Review of a minibinder designed against shikimate kinase

Target sequence: METPVSPIRRIALIGMPATGKTSVGAILARLEGLPFIDLDDAIAIEAGRSVAEIFTAEGEAGFRERENAVLARLAAGGQVVLATGGGCVELPENRALLRDNFRIAWLKADLASLAKRSVGGSRPLLEGDAEALIRKLYERRRHWYEDCAGEQVHTDGMRPAMIAKVIHDALR

Starting binder, 79 residues: MSEIVKQAVKEMKEKFFEVYDKHRDELKSISPWKKVFDKLLKEALEEAKANGASEEELEEIEEILNEFFKLFVKIVFLN

Backbone model:
């Protein structure tokens, strides 16, 4: 009896900051029976310093170079559920790695909701500023999320477990 | 929050967003944005003082704008 070759299943969550990619990804990994990796955590571990320290010392270019290197190794590696940072799609080489090697879920949320999460309730007058910044960043990035051609999941009003279940069902 | 504080914060944030819109593709690390912020904050405090802001109002302007800059860094660079 011939044993079928197991497909390599790699799932990536993309989307704006604060959409819950890490929480959803961890639950999804459990549902899929796959390991979970947060890309920013993996970058920080390899660098031996926090994401903030990398941006301070090396800027966006340095962070993107490290991000691309880690993503490339994961893309050539085993099965995984990967939560990406919101800006991972800015680098064309990263978009190609994602498209070619991962099944992609794009987590979407109302931008006003993301703004509230980003401010955390401490200064309500800053919610408009947060929304303005998030809108500017989204308009820059949205076509790059679209180019990754992932399954879109609208997350508003949903708990992470519900979102993970929707993605799990859609990946069948 | 007094009208002097509201106006100073609004005007400084508008100027900061104008610089962001013009230069976001060139200024790609936290340090140059901190320099832009510090310059605009200094100008906002000087202008507010010239308009009669109290020391308490100047402190409030600075506190709000420092929190604004922390939010900017968080949204643009750390998430």
């Amino acid at each position: 009896m011939e044993t079928p070759v197991s497909p390599i299943r790699r799932i990536a969550l993309i989307g704006m900051p604060a959409t819950g990619k890490t929480s959803v990804g961890a639950i999804l990994a459990r549902l899929e029976g796959l390991p979970f990796i947060d890309l920013d955590d993996a970058i920080a571990i390899e660098a031996g310093r926090s994401v903030a320290e990398i941006f301070t010392a090396e800027g966006e270019a340095g962070f993107r170079e490290r991000e691309n290197a880690v993503l490339a190794r994961l893309a050539a590696g085993g099965q995984v559920v990967l939560a990406t940072g919101g800006g991972c799609v800015e680098l064309p080489e990263n978009r190609a790695l994602l498209r070619d090697n991962f099944r992609i879920a794009w987590l979407k949320a109302d931008l006003a909701s993301l703004a509230k999460r980003s401010v955390g309730g401490s200064r309500p007058l800053l919610e408009g500023d947060a929304e303005a910044l998030i809108r500017k960043l989204y308009e820059r990035r949205r076509h790059w999320y679209e180019d990754c051609a992932g399954e879109q999941v609208h997350t508003d009003g949903m708990r992470p477990a519900m979102i993970a279940k929707v993605i799990h069902d859609a990946l069948r | 929050m007094s009208e002097i504080v509201k106006q100073a914060v609004k005007e400084m944030k508008e100027k900061f967003f104008e610089v962001y819109d013009k230069h976001r593709d060139e200024l790609k690390s936290i340090s140059p944005w901190k320099k832009v912020f510090d310059k605009l904050l200094k100008e906002a405090l000087e202008e507010a003082k010239a308009n009669g802001a109290s020391e308490e109002e100047l402190e409030e302007i600075e506190e709000i704008l420092n929190e604004f800059f922390k939010l900017f860094v968080k949204i643009v660079f750390l998430n």

The target was shikimate kinase from an unclassified Spirochaetota bacterium. The binder's third helix lay against a largely nonpolar target patch around Leu126, Ala130, Leu133 and Ile134, with the target's Arg123 nearby. Its first helix faced the target's Asp129, Lys136 and Arg140, and its second touched the target's Phe55. All structures and binding outcomes here were computed, and none was measured.

Each trial mutated the best binder so far, called the parent, which was replaced only when a variant improved on it.

Trial 1 made Glu63Lys and Ile75Gln in helix 3. Glu63 had formed a salt bridge with target Arg123, and Ile75 had packed against target Ser118, Ala130, Leu133 and Ile134. The pair was predicted to hurt binding badly. Lys63 found no steady partner, while Gln75 hydrogen-bonded to Ser118 but lost Ala130. The broken ion pair and the polar amide in a greasy patch were both plausible costs.

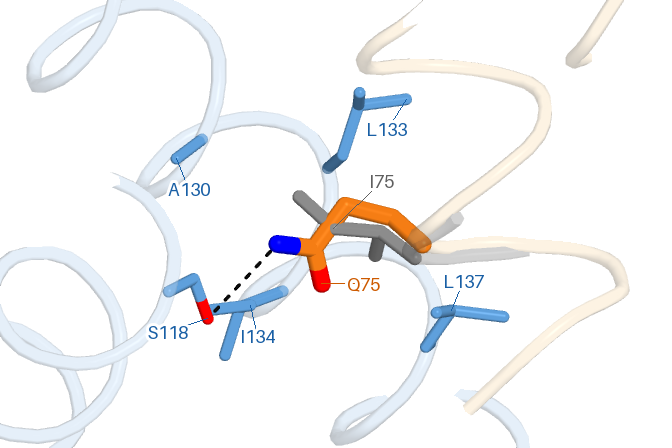
Ile75Gln beside target Ser118, Ala130, Leu133 and Ile134, with the old side chain gray, the new one orange and target residues blue. In every panel, a dashed line is a polar contact in that particular model; only those that persist from model to model count as bonds in the text.

Trial 2 combined Asp25Lys in helix 1 with Asn79Ala at the C-terminus. Asp25 had paired with target Arg140, and Asn79 had rested on target Pro17. Predicted binding trailed the parent's. Ala79 still touched Pro17, but Lys25 made no lasting contact, suggesting that the lost salt bridge mattered.

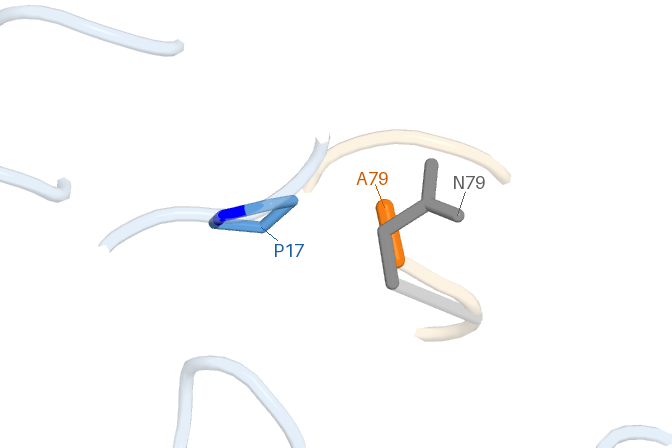
Asn79Ala beside target Pro17.

Trial 3 paired Leu71Gly with Asn79Asp. Leu71, in helix 3, had nestled among target Ser118, Val119, Leu126 and Ala130, while Asn79 had touched Pro17. This binder was a far weaker predicted hit and could not be placed reliably on the target. Glycine removes a nonpolar anchor and destabilizes helices, a likely cause, though the added charge at position 79 may have contributed.

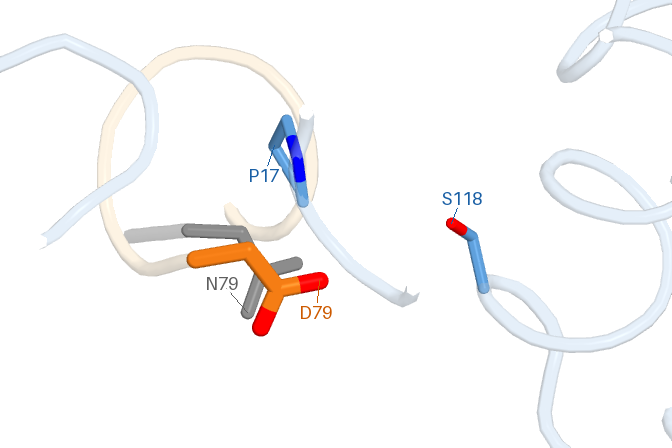
Asn79Asp near target Pro17 and Ser118.

Trial 4 introduced His23Arg in helix 1 and Ser31Thr in helix 2, where neither old residue had steadily touched the target. The variant was modelled as tighter and became the parent. Arg23 made no stable contact and Thr31 only grazed target Thr56, so the contacts offered little explanation.

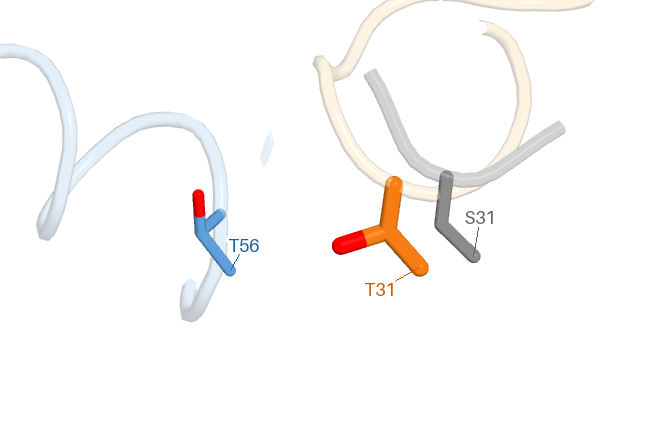
Ser31Thr beside target Thr56.

Trial 5 made Phe17Ile, Asp21Glu and Leu71Tyr. In helix 1, Phe17 had covered target Asp129, Ala132 and Leu133, and Asp21 had paired with target Lys136; Leu71 had occupied its nonpolar niche. The binder's predicted hold was much weaker, and no dependable pose emerged. Tyrosine may have overfilled a space suited to leucine, although three interface residues changed at once.

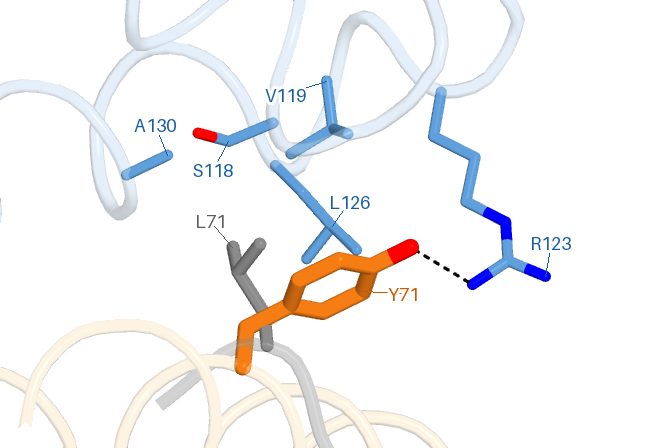
Leu71Tyr among target Ser118, Val119, Leu126 and Ala130.

Trial 6 tested Ile64Leu and Ile75Val in helix 3. Ile64 had brushed target Arg123 and Leu125, while Ile75 had spanned four target residues. The mutations appeared to hurt predicted binding. Leu64 had no steady contact, Val75 kept only Leu133, and the binder's Leu71 lost target Ser118 and Val119. Valine, one carbon shorter, probably underfilled the patch.

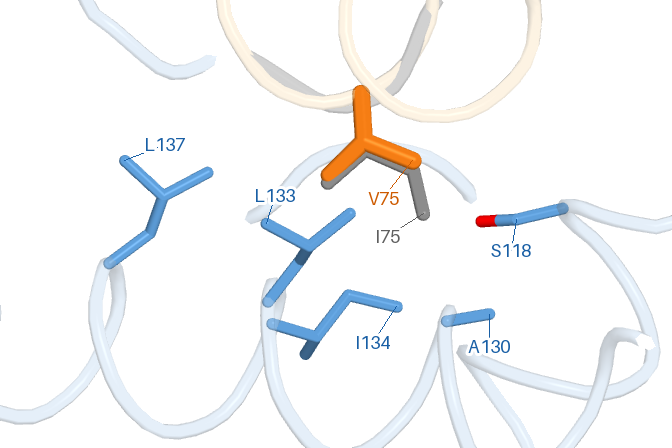
Ile75Val near target Ser118, Ala130, Leu133 and Ile134.

Trial 7 made Val9Ile in helix 1 and Pro32Ala in helix 2, neither position having a steady target contact. Computed binding surpassed the parent's, and both were carried forward. The new residues also made no lasting contact. Any benefit was presumably indirect, perhaps better internal packing or a more regular helix without proline.

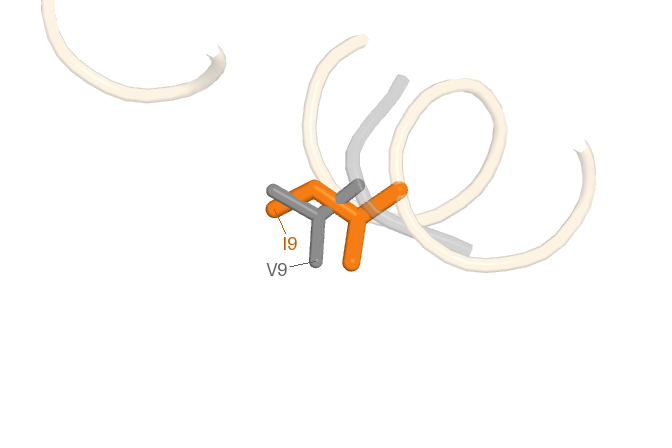
Val9Ile, with no target residue close enough to be drawn.

Trial 8 placed Lys6Glu, Phe17His and Lys22Glu in helix 1. Only Phe17 had engaged the target, lying on Asp129, Ala132, Leu133 and Lys136. The variant was a stronger predicted hit and became the parent. His17 hydrogen-bonded to Asp129 while still packing on it and Leu133, and the binder's Tyr20 also reached Leu133. A polar ring may suit this partly charged edge, but the two glutamates, though without steady contacts, also shifted the net charge, so credit could not be assigned.

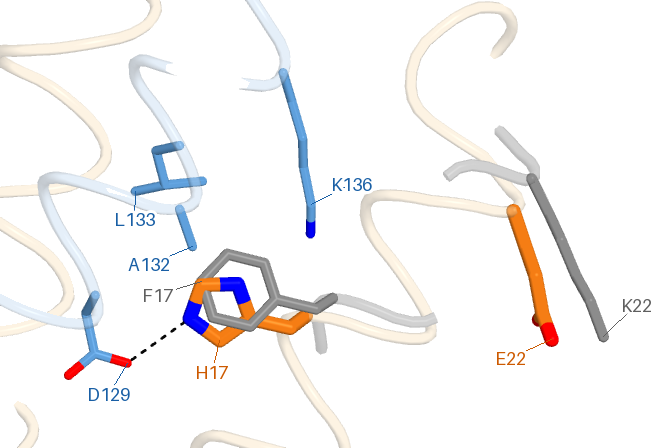
Phe17His and Lys22Glu, with target Asp129, Ala132, Leu133 and Lys136.

Trial 9 combined Thr31Arg, Glu63Arg and Phe68Trp. In this parent, Thr31 had hydrogen-bonded to the backbone of target Thr56, Glu63 had paired with Arg123, and Phe68 in helix 3 had packed on target Leu126 and Asp129. The variant was modelled as far looser, and its pose shifted. Arg31 merely skimmed Thr56, Arg63 had no partner, Trp68 lost Leu126, and the binder's His17 left Asp129. Charge reversal and the larger ring could each have displaced the binder.

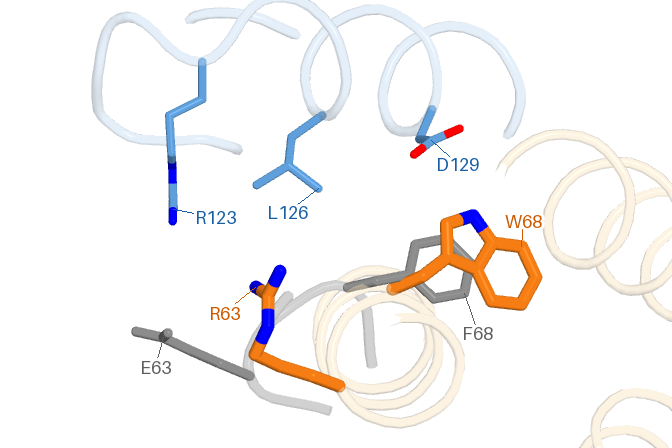
Phe68Trp and Glu63Arg near target Arg123, Leu126 and Asp129.

Trial 10 made Lys13Arg in helix 1 and Phe77Ile in helix 3. Lys13 had formed a salt bridge with target Asp129, and Phe77 had leaned on target Phe55. The predicted hold weakened sharply. Both replacements kept those contacts, leaving the size of the drop poorly explained. Elsewhere, the binder's Thr31 lost its hydrogen bond and His17 and Tyr20 lost some packing, hinting at a less snug fit.

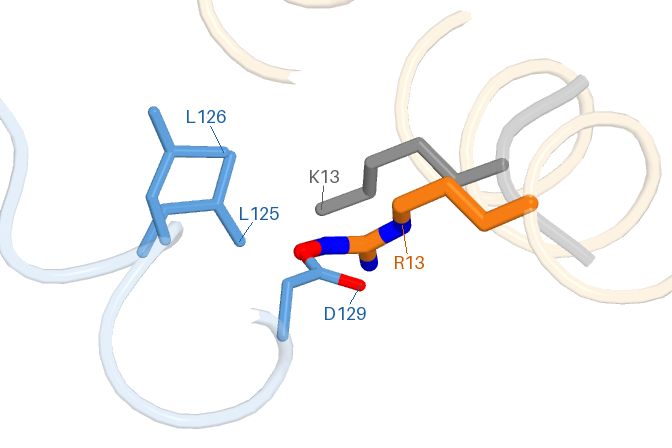
Lys13Arg near target Leu125, Leu126 and Asp129.

Trial 11 paired Arg24Tyr in helix 1 with Ile75Leu. Arg24 had sat close to the like-charged target Arg140, and Ile75 had filled its usual patch. Predicted binding suffered heavily. Tyr24 packed on Arg140, but Leu75 lost target Ser118 and the binder's His17 parted from Asp129. Together with the glutamine and valine variants, this suggested that isoleucine's shape mattered as well as its hydrophobicity.

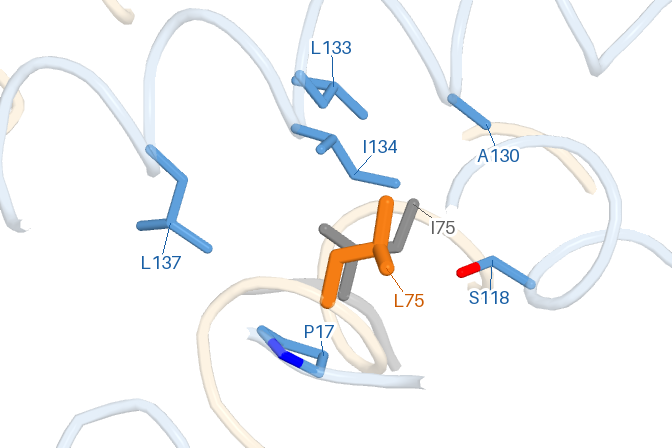
Ile75Leu among target Ser118, Ala130, Leu133 and Ile134.

Trial 12 introduced Glu67Arg and Val76Met in helix 3. Glu67 had formed a salt bridge with target Arg123, and Val76 had lightly touched target Leu137 and Arg141. Computed binding fell far behind the parent's. Met76 packed on target Leu133 and Leu137, but Arg67 put a positive charge beside Arg123, and the binder's His17 again lost Asp129. Repulsion may have outweighed the added packing.

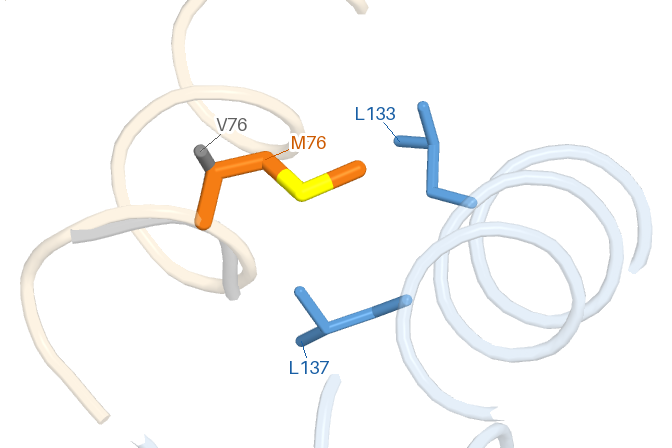
Val76Met beside target Leu133 and Leu137.

Trial 13 made Ile30Gln, Ile64Val and Leu71Phe. Ile30 in helix 2 had rested on target Ala52 and Phe55, Ile64 had grazed Arg123 and Leu125, and Leu71 had sat in its niche. This was a much weaker predicted hit, without a trustworthy pose. A ring at position 71 may again have been too bulky, and glutamine was probably a poor partner for Phe55.

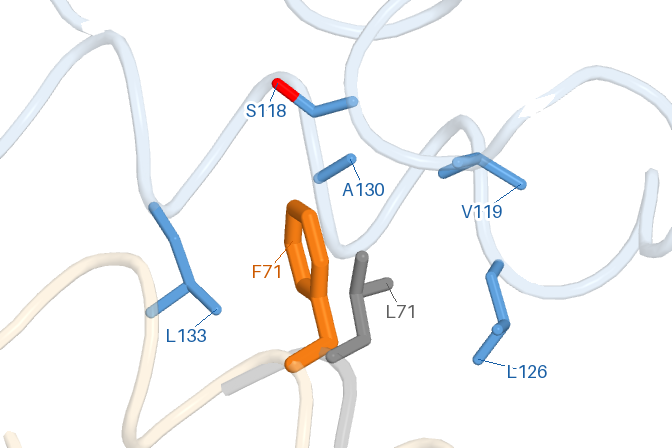
Leu71Phe among target Ser118, Val119, Leu126 and Ala130.

Trial 14 tested Glu63Asp and Phe68Leu. Glu63 had paired with target Arg123, and Phe68 had covered target Leu126 and Asp129. The variant was predicted to be looser, despite new hydrogen bonds elsewhere. Leu68 kept both partners, while Asp63 hardly reached Arg123. Aspartate retained the charge but seemed too short for the salt bridge.

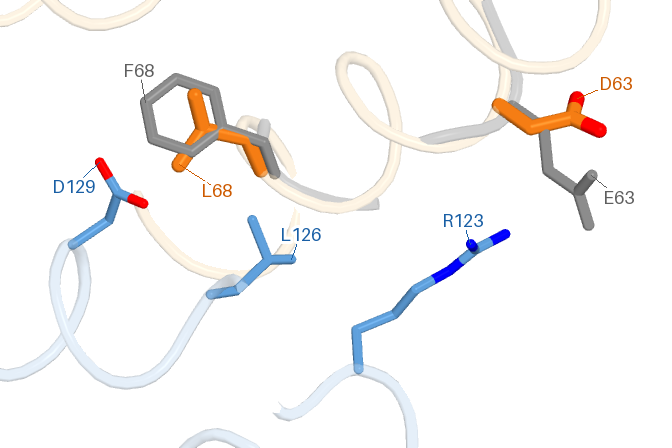
Phe68Leu and Glu63Asp near target Arg123, Leu126 and Asp129.

Trial 15 combined Arg24Glu, Thr31Leu and Asn79Met. Arg24 had neighbored target Arg140, Thr31 had bonded to the target's Thr56 backbone, and Asn79 had touched target Pro17 and made a backbone hydrogen bond with target Gly86. The modelled hold was far weaker. Glu24 formed salt bridges with target Lys136 and Arg140, and Met79 packed on target Pro17, Ala18 and Ser118, but both hydrogen bonds vanished. Their loss may have cost more than the new contacts supplied.

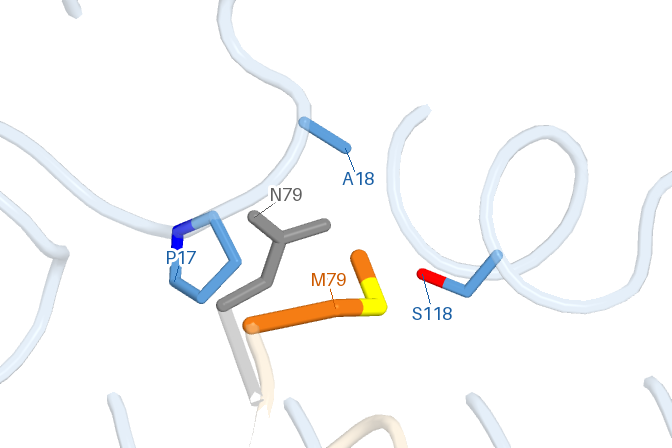
Asn79Met near target Pro17, Ala18 and Ser118.

The best design came from trial 8 and carried Lys6Glu, Val9Ile, Phe17His, Lys22Glu, His23Arg, Ser31Thr and Pro32Ala. Its interface was modelled confidently, and its predicted binding was far better than the starting binder's.

Final sequence: MSEIVEQAIKEMKEKFHEVYDERRDELKSITAWKKVFDKLLKEALEEAKANGASEEELEEIEEILNEFFKLFVKIVFLN

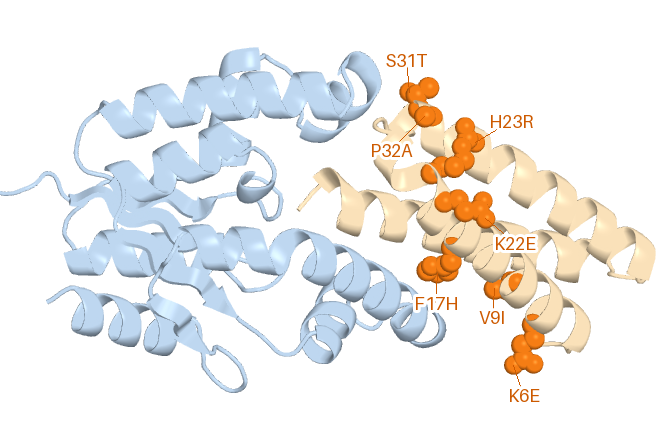
The final complex, with the target pale blue, the binder pale orange and side chains that differ from the start as orange spheres.

For this target, the predictions favored a closely fitted nonpolar face on binder helix 3: leucine at 71 against target Val119, Leu126 and Ala130, and isoleucine at 75 against target Ala130, Leu133 and Ile134, flanked by phenylalanines at 68 and 72. The binder's Ile30 and Phe77 covered target Phe55. Around these, the predictions favored glutamates at 63 and 67 for target Arg123, aspartates at 21 and 25 for target Lys136 and Arg140, lysine at 13 and histidine at 17 for target Asp129, threonine at 31 for the target's Thr56 backbone, and asparagine at 79 by target Pro17.

The predictions argued against glycine or aromatic rings at 71, even conservative swaps at 75, and positive charges facing target Arg123 or replacing the binder's Asp25. Every trial changed several residues, so these single-position preferences remain inferences. New contacts alone did not ensure better predicted binding, and the gains came from variants that preserved helix 3 and mostly changed residues at or beyond the edge of the interface.